Q: The target is the PUA domain of probable tRNA pseudouridine synthase B from Thermoplasma volcanium.

Target sequence: YPKIVAKKSAVENIAHGSDLYVGGVKLIDGNFQKGDRVCVLSEDNELLGTGIARCDSSNLFMKVVDFDHIFVEAKHG

Starting nanobody, numbered sequentially along the chain: QVQLQESGGGLVQPGGSLRLSCAASGFTFSDYVMSWVRQAPGEGREWVSTILYDASSRYYADSVKGRFTIARDNVKNTLYLLMDSLKSDDTAVYYCARHDDGNPEFPYWGQGTQVTVSS

This is the structural model for those sequences.
């Protein structure tokens, strides 16, 4: 899958069930189009989730990934 | 208060150039992904360009690719759009937008700066 690296600050939002928005993107590794399956990694290269791209990799704005699987757990507090 | 203040718009001829600026205050500018969006008369807002928080990656709509350059100065808290080879279709109000990590569907916008490309 094409890879999207999320900012550290976005990881907690993802763990609480938020989709990935452009504001949480650290970098894009690969090419994708809207509707493609992508994976989202932490800056430490740990898998955060997978989902469907809501924009092209060349056209980043607003919602980027609509998650269908999230692998990171929200912390309390 | 989050404030975004665009400037640098004006009237130019086709083929001309402009540099837009967006002065940011009230937040840690270097922590945020920033975009330019534009709105032509009677149209919806159109995405123009996005720059990641450390300027490592820059993205452009197909309609401006090769002609526009987004840049940021995280020391001066300023976002830029360098526009070259301007066309009449580029006529619009240009807005600087800040994206949030948690709910970016409603980014903060500036007041806008008018760009008019006319012969």
């Amino acid at each position: 899958y094409p890879k999207i690296v999320a900012k550290k600050s976005a990881v907690e939002n993802i763990a609480h069930g938020s989709d990935l928005y452009v504001g949480g993107v650290k970098l894009i590794d690969g090419n994708f189009q809207k509707g493609d399956r992508v994976c989202v990694l932490s800056e430490d290269n740990e898998l955060l989730g997978t989902g469907i791209a809501r924009c092209d990799s060349s056209n980043l704005f607003m919602k980027v990934v609509d998650f269908d699987h999230i692998f990171v757990e929200a912390k309390h507090g | 208060q989050v404030q975004l203040q665009e400037s640098g718009g004006g009237l130019v001829q086709p083929g001309g150039s402009l540099r837009l600026s967006c002065a940011a205050s009230g937040f840690t500018f270097s922590d945020y992904v920033m975009s330019w969006v534009r709105q032509a008369p009677g149209e919806g807002r159109e995405w123009v360009s996005t720059i990641l928080y450390d300027a490592s990656s820059r993205y452009y709509a197909d309609s401006v690719k090769g002609r526009f350059t987004i840049a940021r100065d995280n020391v001066k808290n300023t976002l830029y759009l360098l526009m070259d080879s301007l066309k009449s279709d580029d006529t619009a109000v240009y807005y600087c937008a800040r994206h949030d990590d948690g709910n970016p569907e409603f980014p903060y916008w500036g007041q806008g700066t008018q760009v008019t490309v006319s012969s």

A: All structures and binding effects here are computed predictions, not measurements.

Q: With that nanobody as the template, what does V33->R/D101->Q/P104->F do?

A: It is predicted to diminish binding. CDR1 gains a positive charge, while CDR3 loses an acid and trades proline for an aromatic ring. Neither template nor mutant docks reliably, so contacts cannot explain the drop.

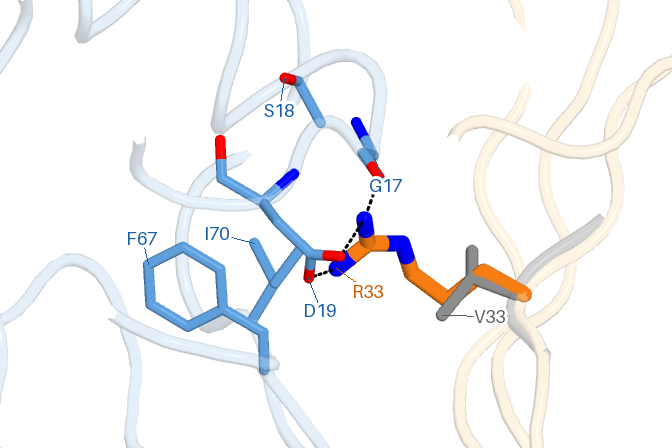
V33->R near target S18, D19 and F67, with the old binder overlaid on the new pose, the old side chain gray, the new one orange and target residues blue. Dashes in these pictures mark polar contacts in a single prediction; the text goes by what most predictions agree on, which may be fewer bonds.

Q: What about V33->Y/Y59->K/P104->R?

A: The modelled interaction gets weaker. This mutant adds bulk to CDR1 and positive charges to CDR2 and CDR3, but its placement is too uncertain to show which matters.

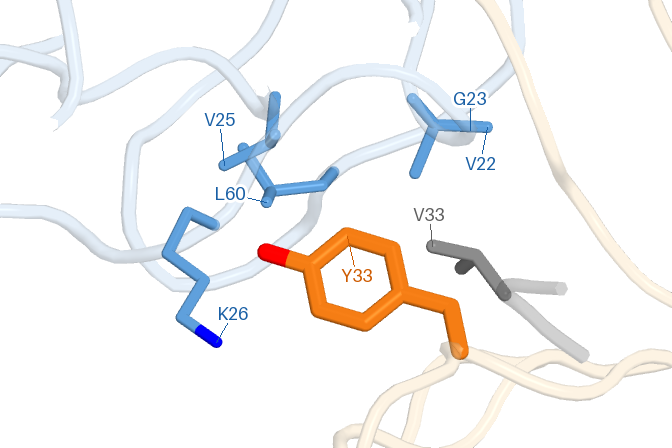
V33->Y with target V22, G23, K26 and L60.

Q: And T50->I/Y53->F/Y59->R, all in CDR2?

A: Predicted binding is reduced. Three hydroxyl groups disappear and a charge arrives, with no dependable pose to link them to the target.

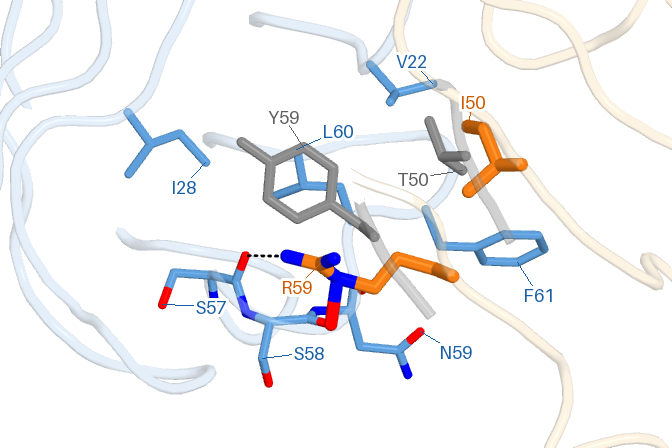
Y59->R/T50->I with target V22, I28 and S57 through F61.

Q: How does D31->L/S56->T compare?

A: Predicted binding is essentially unchanged, and the template stays. Making a CDR1 acid hydrophobic and adding a methyl group in CDR2 leaves the binding mode unresolved.

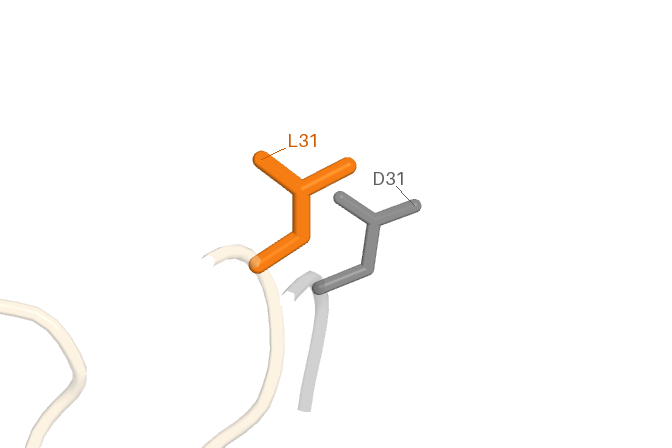
D31->L, with no target residue close enough to draw.

Q: What happens with Y53->G/H99->N?

A: This mutant is inferior by the score. CDR2 and CDR3 each lose a ring, but without a trustworthy pose the cause is unclear.

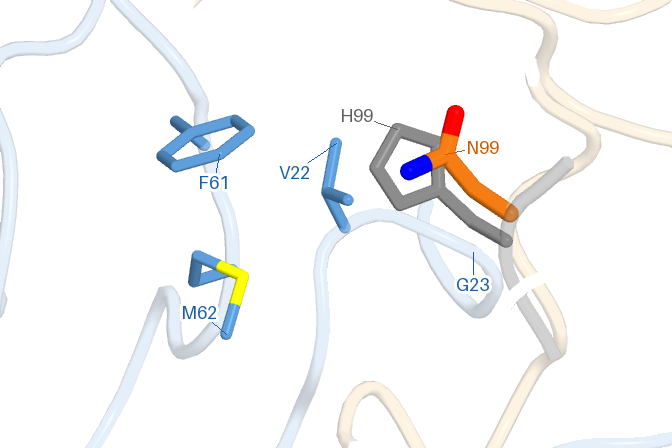
H99->N with target V22, G23, F61 and M62.

Q: And G102->N/N103->G/F106->Y in CDR3?

A: It is predicted to boost binding and becomes the template. A credible pose now emerges. Binder N102 nestles among target A10, N13, L20, Y21 and G24, hydrogen bonding to N13 and the backbone of D19 and Y21. Binder G103 grazes target Y21, and binder Y106 rests against target M62.

An asparagine amide can both donate and accept hydrogen bonds, which plausibly suits this site in a way glycine cannot. The mutations arrive together, though, so none earns sole credit.

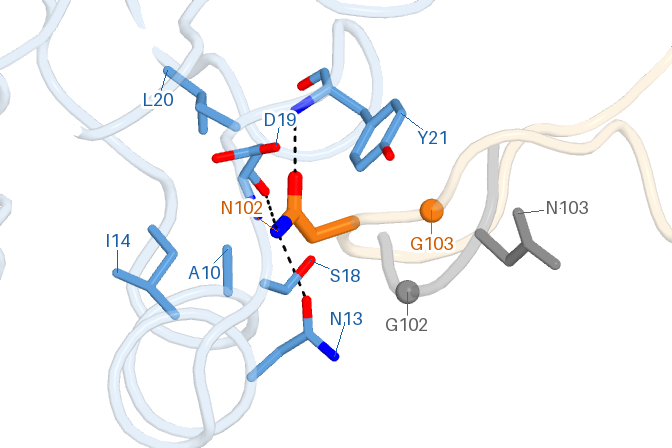
G102->N/N103->G with target A10, N13, D19, L20 and Y21.

Q: What does Y59->F/Y106->F do to this template?

A: The modelled interaction holds about steady, and the template is kept. Binder Y59 lies along target S58, N59 and L60, and phenylalanine retains all but N59. Either ring at binder position 106 meets target M62. Neither hydroxyl appears essential here.

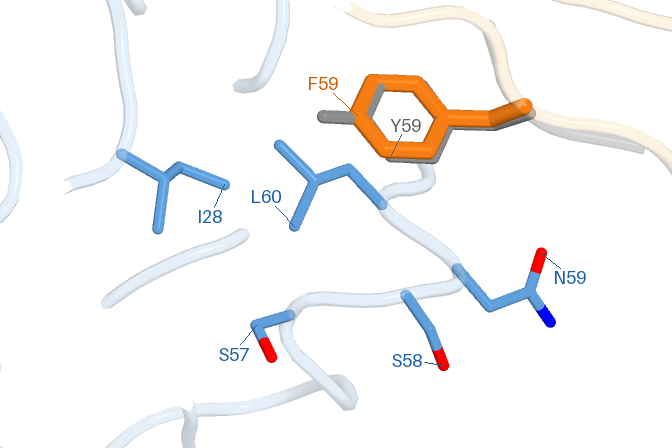
Y59->F with target I28 and S57 through L60.

Q: How about Y32->E/Y53->D?

A: Expected affinity is about the same, so neither mutation is carried forward. Binder position 32 only brushes target K7, before and after. Binder Y53 leans on target K26 and hydrogen bonds to it, whereas aspartate forms a salt bridge. Meanwhile, binder D101 loses its salt bridge to target K7 and its hydrogen bond to target S9. The gain and losses may cancel.

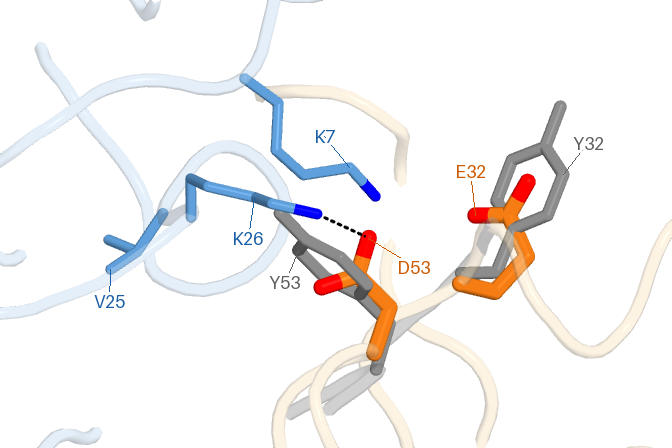
Y53->D/Y32->E with target K7, V25 and K26.

Q: What comes of V33->A/D100->R/N102->Q?

A: It is expected to reduce affinity. In the template, binder V33 sits against target G23, binder D100 skims that same glycine, and binder N102 makes its hydrogen bonds. The mutant can no longer be placed reliably. Glutamine may be too long to position its amide as asparagine does, but the smaller alanine or the reversed charge could also be responsible.

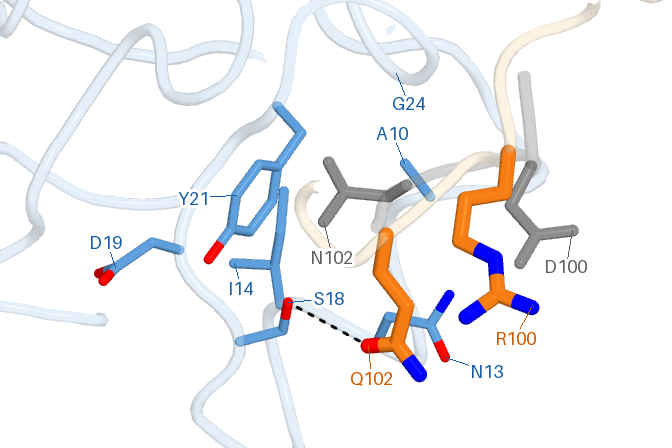
N102->Q/D100->R with target A10, N13, D19, Y21 and G24.

Q: And Y53->T/D100->S?

A: Predicted binding is greatly improved, making this the new template. Binder T53 keeps the hydrogen bond to target K26 without tyrosine's packing. Binder S100 lightly touches target K7 as well as G23, and binder D101 loses a backbone hydrogen bond to target G24.

These contacts do not explain so large a gain. Smaller, neutral side chains may fit more easily, or removing an acid may lower the cost of shedding water, but neither mutation is tested alone.

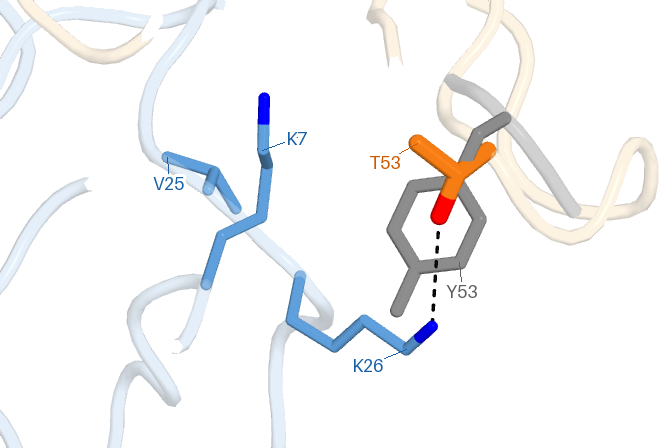
Y53->T with target K7, V25 and K26.

Q: What is the effect of N102->V/G103->I/Y106->F?

A: The modelled interaction gets much weaker. Binder V102 manages only a backbone hydrogen bond to target N13, losing asparagine's packing and its bonds to the backbone of target D19 and Y21. Binder position 103 shifts its faint contact from target Y21 to N13, while binder position 106 still grazes target M62.

Binder H99 moves from target G23 to V22, and binder T50 gains a hydrogen bond to the backbone of target L60. The missing amide is a likely cause of the drop, although replacing glycine could also strain the loop.

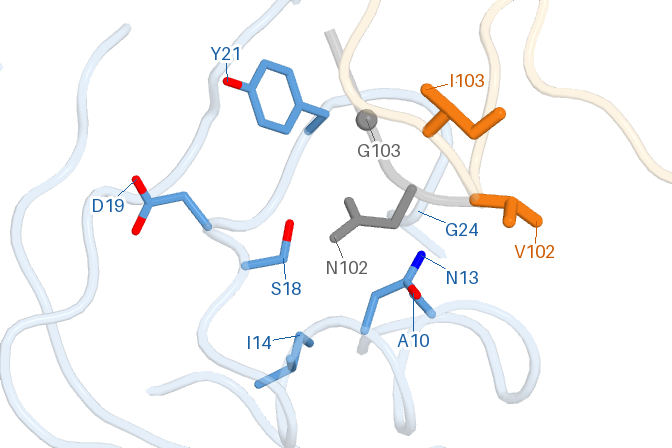
N102->V/G103->I with target A10, N13, D19 and Y21.

Q: How does T53->E/Y106->F/P107->A fare?

A: By the score, it is far inferior. Binder E53 replaces threonine's hydrogen bond to target K26 with salt bridges to both K7 and K26, and it presses against K7. Binder F106 loses the light contact with target M62, and binder position 107 has no lasting contact either way.

The contacts look richer and leave the loss unexplained. Exposed salt bridges often barely repay the cost of displacing water, and removing proline may loosen CDR3.

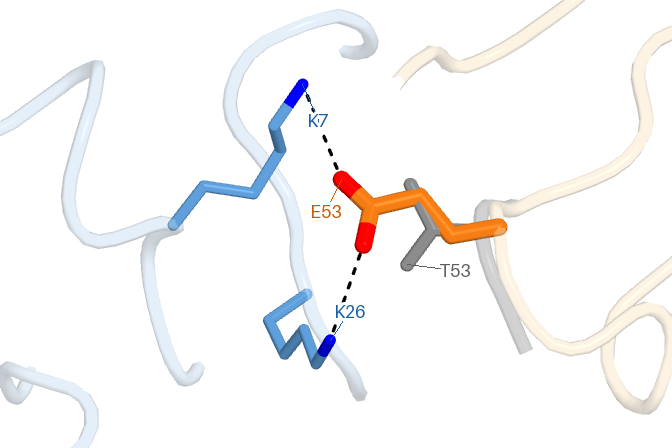
T53->E with target K7 and K26.

Q: What about Y32->E/Y59->H/P104->L?

A: It is predicted to diminish binding sharply. Binder E32 turns a glancing contact with target K7 into a salt bridge. Binder H59 keeps tyrosine's packing along target S58, N59 and L60 and adds hydrogen bonds to their backbone. Binder L104 reaches target M62 as well as Y21, proline's partner.

However, binder N102 loses its packing against target G24. Replacing the nearby proline may disturb the loop's shape, though the contacts identify no clear cause.

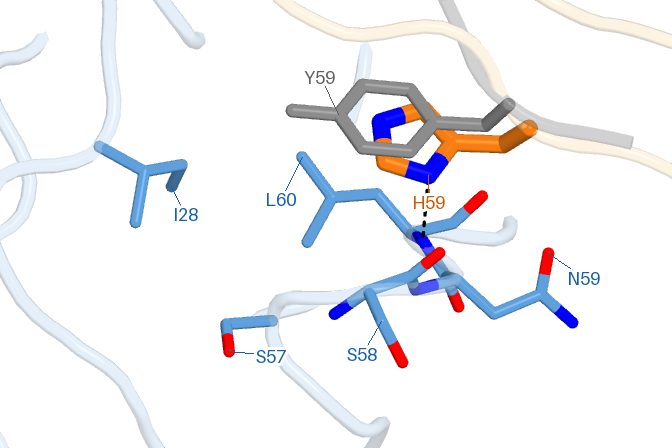
Y59->H with target I28 and S57 through L60.

Q: And T53->D/P107->A?

A: This pair is expected to reduce affinity. Binder D53 exchanges the hydrogen bond to target K26 for a salt bridge, while binder position 107 still has no stable partner. Binder D101 regains its backbone bond to target G24 but loses its bond to target S9, and binder N102 regains packing against target Y21. The cost could come from the acid, the missing proline or both.

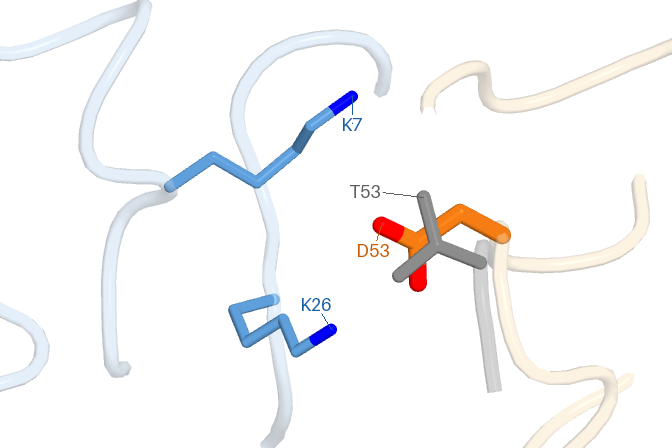
T53->D with target K7 and K26.

Q: What does Y59->L/D101->N do?

A: Predicted binding is greatly reduced. Binder L59 keeps contact with target S58 and L60 but lets go of N59. Binder D101 both packs against and hydrogen bonds to target S9, whereas asparagine bonds to target K7 and S9 without that packing. Binder H99 slides from target G23 to V22, and binder N102 loses packing against target N13.

Phenylalanine at binder position 59 also gives up target N59, without an evident penalty. That suggests the trouble lies in losing the aromatic ring or in rearranging CDR3.

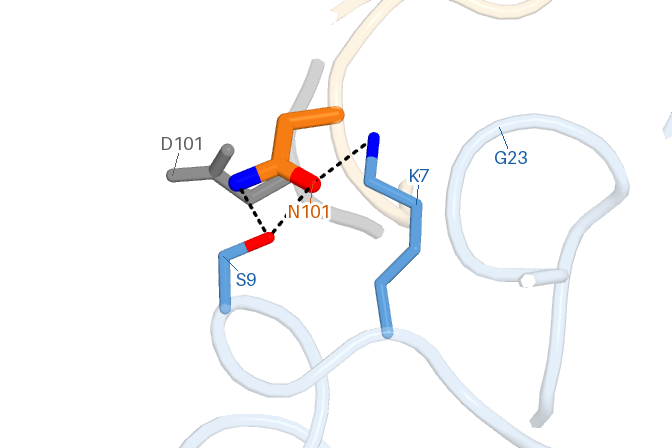
D101->N with target K7, S9 and G23.

Q: How about T53->N/H99->Y/G103->F?

A: The modelled interaction gets far weaker. Binder position 53 switches its hydrogen bond from target K26 to K7. Binder Y99 lies against target V22 and F61, leaving histidine's partner G23, and binder F103 adds only a faint touch of target N13 to that of Y21.

Binder V33 and T50 gain contacts, but binder D101 and N102 lose packing against target S9 and N13, respectively. The larger rings may push CDR3 out of place.

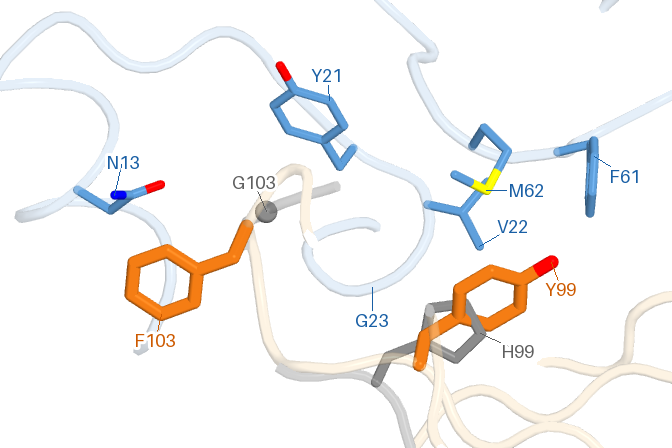
H99->Y/G103->F with target N13, Y21, V22, G23 and F61.

Q: Which design comes out best overall?

A: The one carrying Y53->T/D100->S/G102->N/N103->G/F106->Y. It is far superior to the start by the score, and its interface is predicted with moderate confidence.

Final sequence: QVQLQESGGGLVQPGGSLRLSCAASGFTFSDYVMSWVRQAPGEGREWVSTILTDASSRYYADSVKGRFTIARDNVKNTLYLLMDSLKSDDTAVYYCARHSDNGPEYPYWGQGTQVTVSS

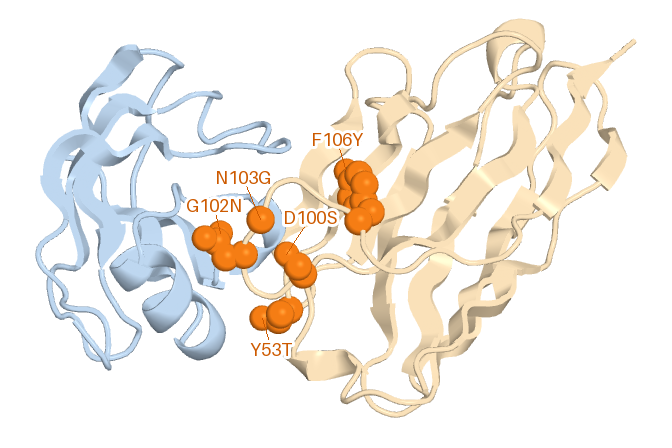
The whole final complex, with the target pale blue, the binder pale orange and side chains that differ from the start as orange spheres.

Q: What does this target want from a binder?

A: The predictions favor a compact, polar CDR3 centred on binder N102. Its short amide side chain fits among target A10, N13, L20 and G24, and the residue hydrogen bonds to target N13 and the backbone of D19 and Y21. Around it, the favored loop has H99 against target G23, D101 bonded to target S9, and P104 against target Y21, with serine and glycine at binder positions 100 and 103.

In CDR2, they favor a small, neutral hydrogen bonding residue at position 53, facing target K26, and tyrosine or phenylalanine at position 59, along target S58 to L60. Binder V33 meets target G23, and the backbone of binder D31 bonds to target K7. Framework W47 lies against target N59 and F61, and framework Y60 makes a backbone hydrogen bond to target N59, though neither framework position is varied.

The predictions disfavor mutants that replace binder N102, put bulk at 103, remove the CDR3 prolines or swap T53 for an acid. These changes all come with other mutations, so each lesson is an inference. Extra salt bridges to the target's lysines do not bring better predicted binding in any of these mutants.